# Side-chain swaps in a nanobody against a DUF3006 domain-containing protein

A leucine on a beta strand lies at the heart of this site on the DUF3006 domain-containing protein from Bacillota, touched by all three binding loops (CDRs) of the starting nanobody.

Target sequence: MMESAVIDRIVDGRIAVLLVGEKQEQFLFPLEDLPKGAKEGSWLLVRIEEKKLLAAKLDEAKLAEAKKRIEAKLDRLRRRGRD

Starting binder sequence: QVQLVESGGGLVQAGGSLRLSCAVSGRIYRNLVMGWFRQAPGKEREFVAGILWHGPWSYVADSAKGRFTISRDNAKNSVYLQMDSLKPEDTALYYCAAIVLRGAFRLGGADDYDYWGQGTQVTVSS

Here is the predicted structure of the unmutated complex.
């Protein structure tokens, strides 16, 4: 079962701090355990069982939603600036 | 291989302050994570604050945010919990805890920590 998570912070390029699940619990991971391309603000789908990260991947749906919101906001700003 | 000894507990009136210390000895690894937990009578251990031994990151639980501060002094092999604006509901046995980060680690999960001190009592009177 995969849970949604976001990378809140990467400390000294070594340790990632994630907010995991609906309760936004703080988890710490060695950075090398995370998929390549993961950075602060990245959304992940993770599976954690008994202190082990069994699976992790970038959450492409969350990324796509964020891009759509940003694009819609920029379009509104552009229209307001043409007044 | 990591030993933890707490000190600094005591009796204090509401609104007062205490500073807890956790002396860390034994083998100290680069990825050591330290935490403070507390346990009131009849309750489970509750996460209070956590700090990385190496690296500029710490976190204080919402119940203590703005009132408690966690810090460390690596030269003295110590972690501190400064507790200000104390309330009677802060009365508990306070524990220092530690783990060497090797995989996924839930900061507030008491069961995830490998090393524990014996605890220091904090009692806050009205």
């Amino acid at each position: 079962m995969m849970e949604s998570a976001v990378i809140d912070r990467i400390v000294d390029g070594r340790i990632a701090v994630l907010l995991v699940g609906e309760k936004q619990e703080q988890f710490l991971f060695p950075l090398e355990d995370l998929p390549k391309g993961a950075k602060e603000g990245s959304w992940l789908l993770v599976r954690i069982e008994e202190k082990k990260l069994l699976a992790a991947k970038l959450d492409e749906a969350k990324l796509a939603e964020a891009k759509k919101r940003i694009e819609a906001k920029l379009d509104r700003l552009r229209r307001r600036g043409r007044d | 291989q990591v030993q933890l000894v707490e000190s600094g507990g005591g009796l204090v009136q509401a609104g007062g302050s205490l500073r807890l210390s956790c002396a860390v000895s034994g083998r100290i690894y680069r990825n050591l994570v330290m935490g403070w937990f507390r346990q009131a009578p009849g309750k489970e251990r509750e996460f209070v604050a956590g700090i990385l031994w190496h690296g500029p990151w710490s976190y204080v639980a919402d119940s203590a945010k703005g009132r408690f501060t966690i810090s460390r002094d690596n030269a003295k092999n110590s972690v501190y919990l400064q507790m200000d604006s104390l309330k009677p509901e802060d009365t508990a046995l306070y524990y220092c805890a530690a783990i060497v980060l090797r995989g996924a680690f839930r900061l507030g999960g008491a069961d995830d920590y490998d090393y524990w001190g014996q605890g220091t009592q904090v009692t806050v009177s009205s």

Every structure here is computed, and every reported effect rests on a model's assessment of the interface rather than on measurement. Numbering is sequential along each chain and follows no antibody scheme. Each mutant is compared with the parent sequence, meaning the best design up to that point.

## 1. R to T at position 106

Binder R106, in CDR3, forms a salt bridge with target E25 and rests against target F27. The swap seems to hurt predicted binding severely. The mutant cannot be placed reliably on the target, so its contacts are unknown. Threonine, short and branched at the beta carbon, may be unable to lie along F27.

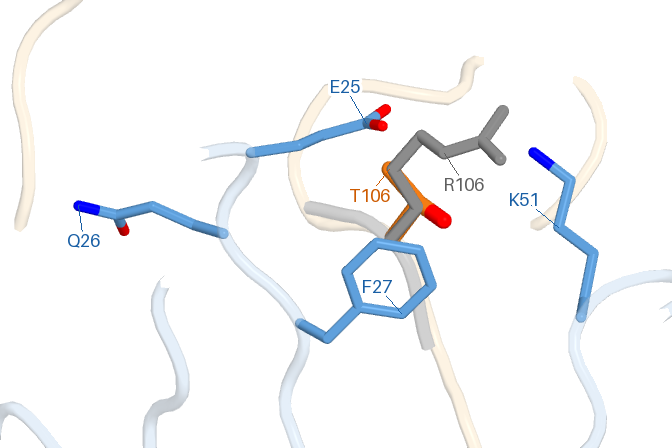
R to T at position 106, with the old side chain gray, the new one orange, and target E25, Q26, F27 and K51 blue. Here and below, any dashes link polar atoms that lie close in one sampled model; the discussion ignores those that don't recur across predictions.

## 2. L to Y at position 101

Binder L101, in CDR3, sits on a hydrophobic patch formed by target I15, L28 and P30. Were the binder to take on tyrosine here, the expected result would be a large loss of binding. Y101 keeps target I15 and P30 and hydrogen bonds to R14, but leaves L28. Elsewhere, binder W57 gains target R9, while binder N31 loses its bond to R14 and binder V33 loses L28. The larger ring probably unsettles the fit around the patch.

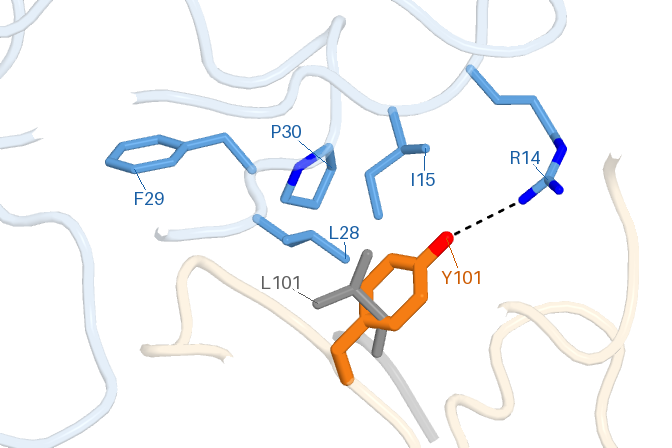
L to Y at position 101, with target R14, I15, L28 and P30.

## 3. D to N at position 112

Binder D112, in CDR3, lies against target K51 and makes a backbone hydrogen bond with it. The asparagine mutant is predicted to bind much like the parent sequence. N112 still touches K51 but lacks the bond, suggesting that neither this bond nor the negative charge contributes much.

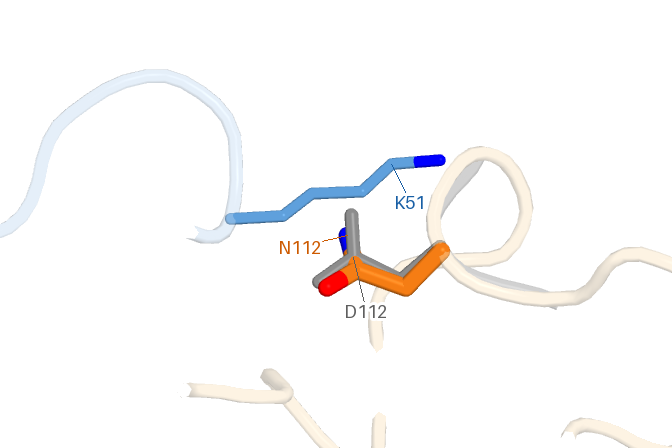
D to N at position 112, beside target K51.

## 4. G to Y at position 55

Binder G55, in CDR2, only grazes target V11 and D12. With tyrosine under evaluation, the binder is modelled as about as tight as the parent sequence. Y55 covers target V11, D12, R14 and I15, but binder R30 no longer rests on R14, binder N31 loses its bond to R14, and binder L52 leaves V11. Gains and losses plausibly cancel.

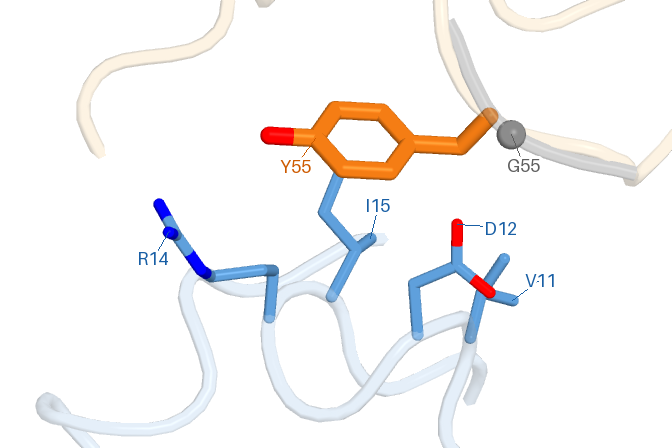
G to Y at position 55, with target V11, D12, R14 and I15.

## 5. L to W at position 107

Binder L107, in CDR3, leans on target Q26, and their backbones share a hydrogen bond. Tryptophan appears to do great harm to computed binding. No dependable arrangement of the complex emerges. The bulky indole may not fit where the two backbones must come close.

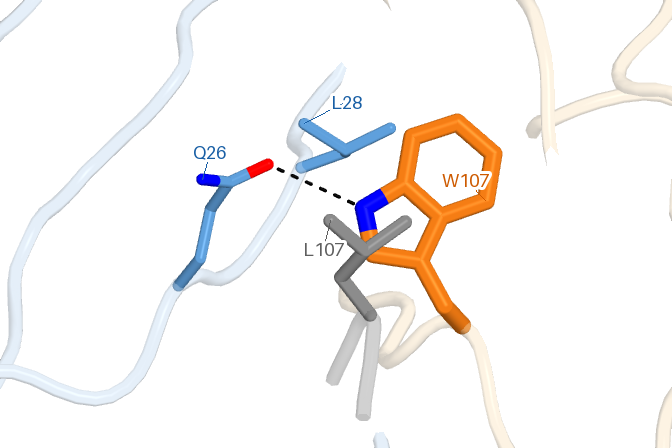
L to W at position 107, near target Q26 and L28.

## 6. F to N at position 105

Binder F105, in CDR3, pairs its backbone with target L28 and also presses against that leucine. Were asparagine to replace it, the predicted result would be a loss of binding. N105 retains the backbone bond but not the packing, and binder L101 loses target P30. A small polar side chain is probably poor cover for L28.

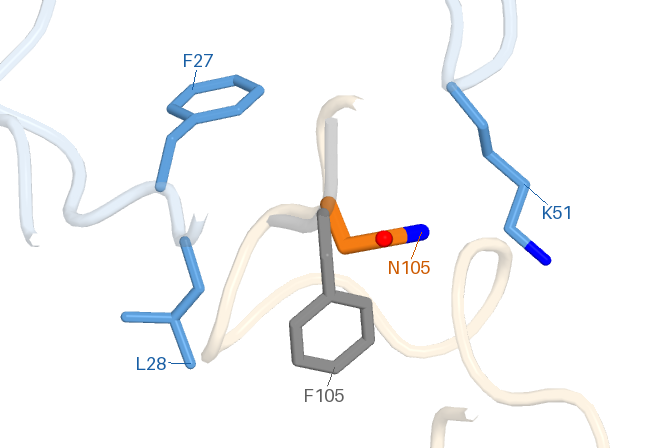
F to N at position 105, with target F27, L28 and K51.

## 7. L to R at position 101

Binder L101 contacts target I15, L28 and P30. The arginine mutant is predicted to be a far weaker binder than the parent sequence. Its placement is too uncertain to read contacts from, but a charge on this nonpolar patch is likely costly. Both arginine and tyrosine are longer and more polar than leucine, which may be their shared problem.

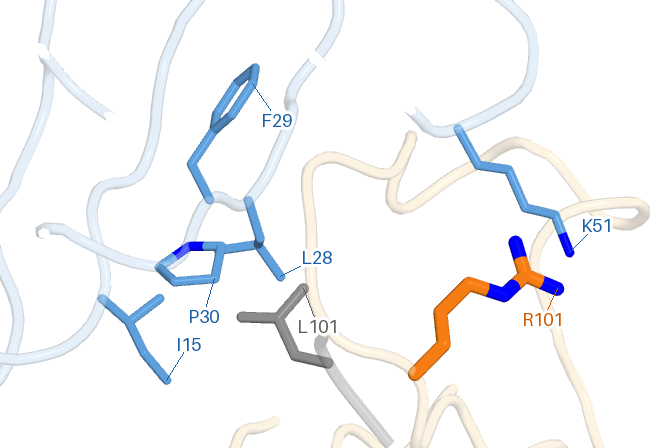
L to R at position 101, laid onto the earlier design's pose, with target I15, L28, F29 and P30.

## 8. R to I at position 106

Binder R106 reaches target E25 and F27. When isoleucine is evaluated here, the resulting binder is modelled as much looser than the parent sequence. The prediction settles on no trustworthy complex. Isoleucine and threonine differ in polarity but share beta branching, which points to shape as a possible cause.

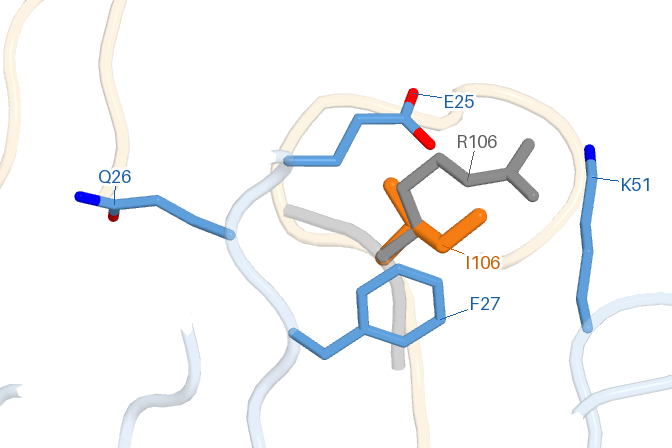
R to I at position 106, with target E25, Q26, F27 and K51.

## 9. F to M at position 105

Binder F105 meets target L28 through both packing and a backbone hydrogen bond. Methionine seems to help predicted binding, and this mutant becomes the parent sequence. M105 makes the same contacts, so they do not explain the gain. A flexible hydrophobic chain may simply fit L28 more comfortably than a rigid ring, while supplying the cover that asparagine lacks.

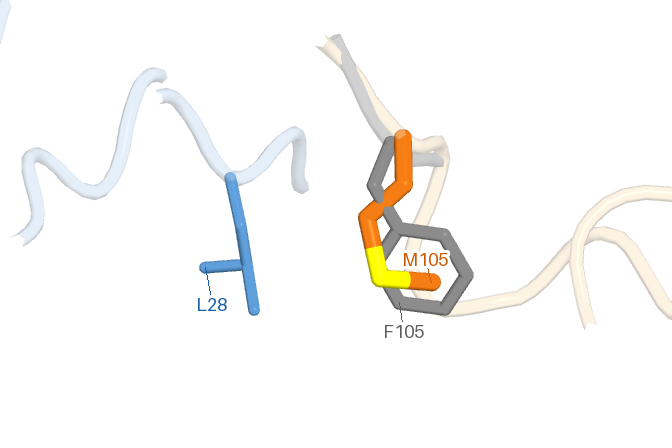
F to M at position 105, beside target L28.

## 10. A to P at position 104

In the new parent sequence, binder A104 of CDR3 touches target F29 and shares a backbone hydrogen bond with target K51. Were the binder to take on proline, the expected result would be improved binding, so the swap is carried forward alongside M105. P104 gives up the bond but nestles among target F29, I48, K51, K52 and L53. Its ring probably fills this partly hydrophobic recess better and may also stiffen the loop.

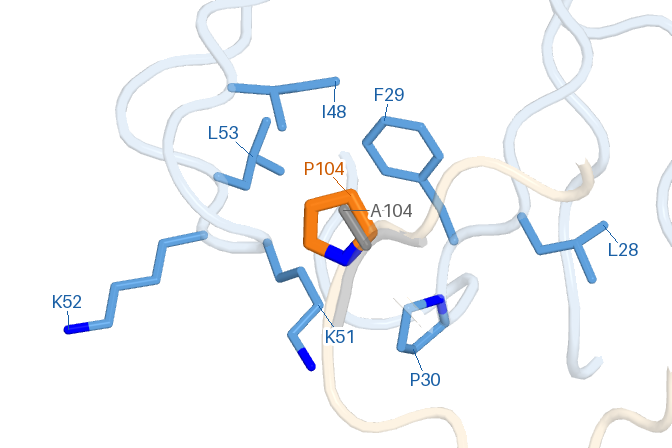
A to P at position 104, with target F29, I48, K51, K52 and L53.

## 11. W to P at position 53

Binder W53, in CDR2, has no consistent contact with the target. The proline mutant is computed to be a much weaker binder than the parent sequence. P53 reaches target I15, but binder R30 leaves target R14 and binder W57 leaves target L28. Removing the large ring or constraining the backbone may distort the loops that present these residues.

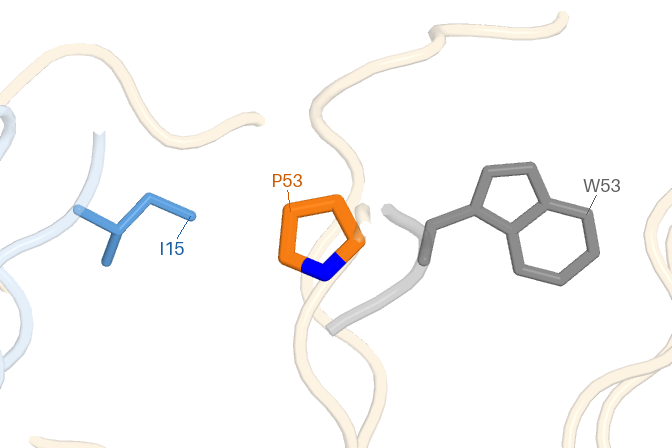
W to P at position 53, near target I15.

## 12. H to Q at position 54

Binder H54, in CDR2, makes a backbone hydrogen bond with target R14. With glutamine in its place, the binder is expected to hold the target about as tightly as the parent sequence does. Q54 merely brushes target D12 and R14, so the original bond appears dispensable.

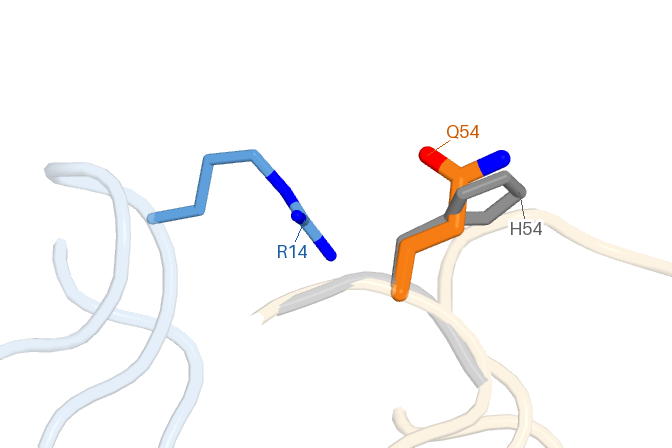
H to Q at position 54, beside target R14.

## 13. R to Q at position 106

Binder R106 pairs its charge with target E25 and lies along target F27. The swap seems not to matter for predicted binding. Q106 hydrogen bonds to E25 and stays against F27. Unlike threonine and isoleucine, glutamine has a slender stem resembling arginine's, and this may be enough without a positive charge.

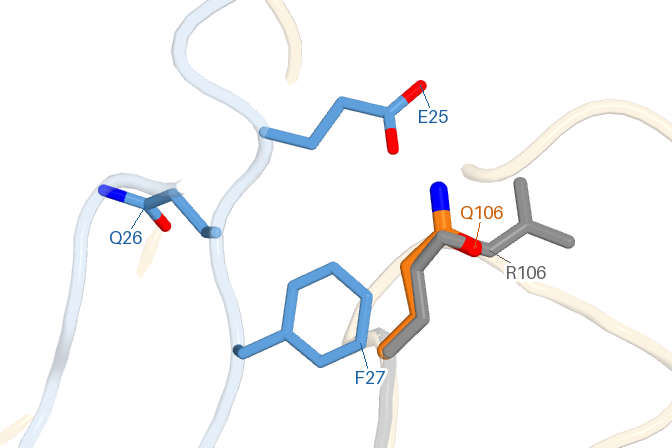
R to Q at position 106, with target E25, Q26 and F27.

## 14. R to Q at position 102

Binder R102, in CDR3, makes only glancing contact with target P30 and D33. Were it to become glutamine, essentially no change in binding would be expected. Q102 skims the same residues, consistent with a side chain at the margin of the interface.

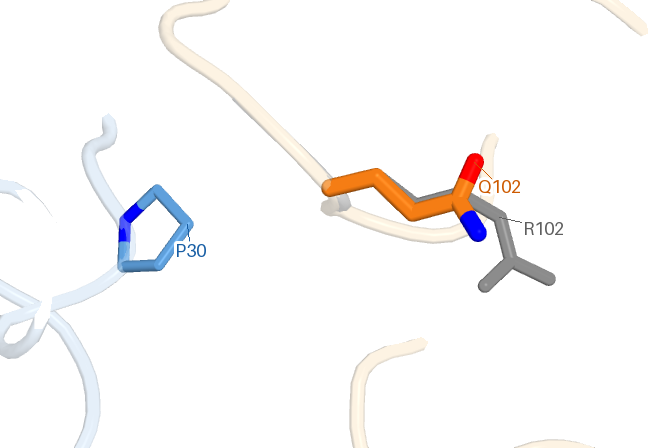
R to Q at position 102, near target P30.

## 15. D to W at position 112

In the current parent sequence, binder D112 simply rests against target K51. The tryptophan mutant is a stronger predicted binder and becomes the parent sequence, retaining P104 and M105. W112 spans target F27 and K51. Binder D111 gains a backbone hydrogen bond with K51, while binder P104 loses contact with that lysine and binder D114 loses its salt bridge to it. Covering the phenyl ring and the lysine's hydrocarbon stem likely outweighs these losses. Neither aspartate nor asparagine reaches F27.

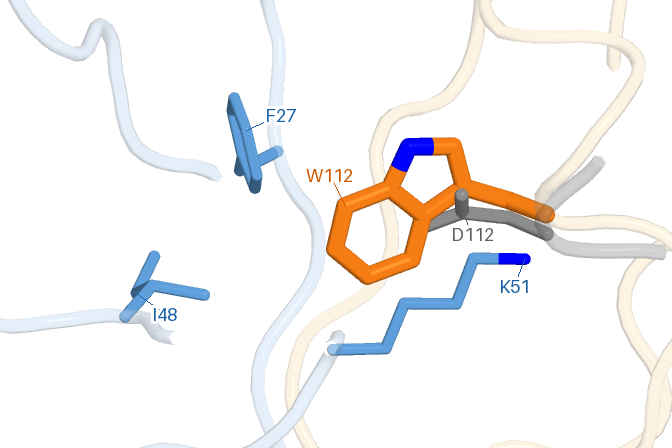
D to W at position 112, with target F27, I48 and K51.

## 16. R to I at position 30

Binder R30, in CDR1, lies against target R14, bringing two positive charges together. Evaluated with isoleucine here, the binder is modelled as about as tight as the parent sequence. I30 keeps the contact and adds a backbone hydrogen bond with R14. The apparent repulsion probably costs little, perhaps because water screens it.

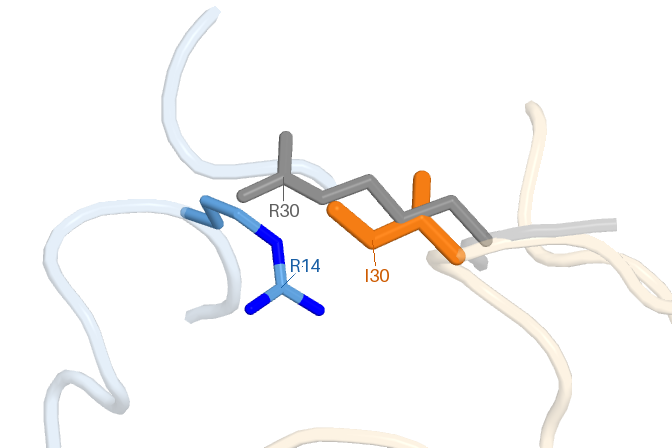
R to I at position 30, beside target R14.

## 17. Y to L at position 59

Binder Y59, in CDR2, leans on target Q26. Leucine seems to make no real difference to computed binding. L59 also meets Q26, suggesting that this contact needs neither the aromatic ring nor its hydroxyl.

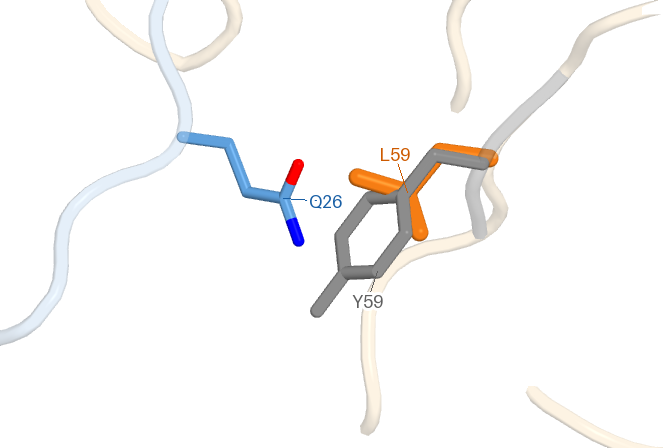
Y to L at position 59, beside target Q26.

## 18. R to E at position 106

Binder R106 still holds its salt bridge to target E25 and its contact with target F27. Were the binder to take on glutamate, predicted binding would stay about the same. E106 remains on F27 despite sitting near the like charge of E25. Since even charge reversal is tolerated, a side chain long and slender enough to lie on F27 probably matters more than the salt bridge.

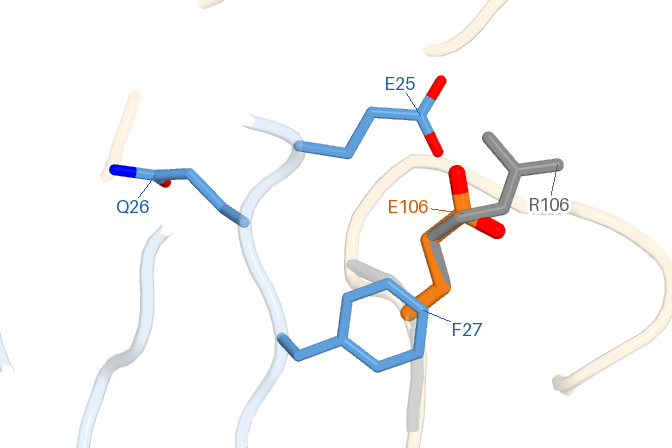
R to E at position 106, with target E25, Q26 and F27.

## The best design and what the target wants

The best design combines A to P at position 104, F to M at position 105 and D to W at position 112. It is predicted to bind far better than the starting nanobody, and its interface is modelled with confidence.

Final binder sequence: QVQLVESGGGLVQAGGSLRLSCAVSGRIYRNLVMGWFRQAPGKEREFVAGILWHGPWSYVADSAKGRFTISRDNAKNSVYLQMDSLKPEDTALYYCAAIVLRGPMRLGGADWYDYWGQGTQVTVSS

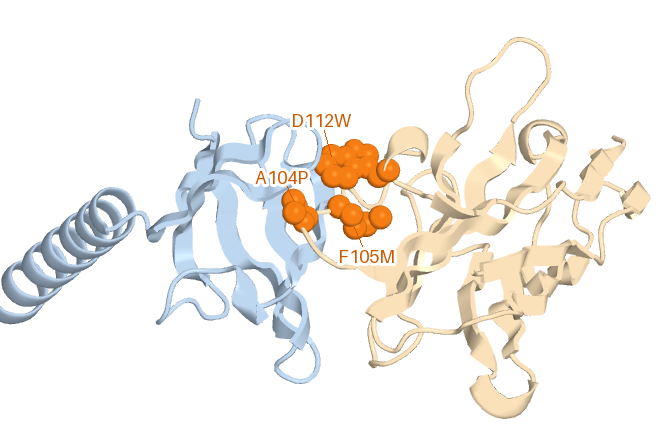
The whole final complex, with the target pale blue, the binder pale orange and the side chains that differ from the start as orange spheres.

The predictions favor a CDR3 that pairs with the target strand, joining the backbones of binder positions 105 and 107 to target L28 and Q26, with well-fitted nonpolar side chains around it. Among the residues tried, they prefer leucine at 101 on the target's I15, L28 and P30 patch, proline at 104 near target F29, I48 and L53, methionine at 105 over L28, and tryptophan at 112 across target F27 and K51. Binder position 106 accepts arginine, glutamine or glutamate, apparently needing reach more than charge.

CDR1 and CDR2 complete the surface, with binder V33, L52 and W57 together covering target V11, I15, V17 and L28, although these three are untested. The swaps tried at binder positions 30, 54, 55, 59 and 102 make little predicted difference.

In the binder, the predictions argue against beta-branched residues at 106, longer and more polar residues at 101, a small polar residue at 105, tryptophan at 107 and proline in place of W53.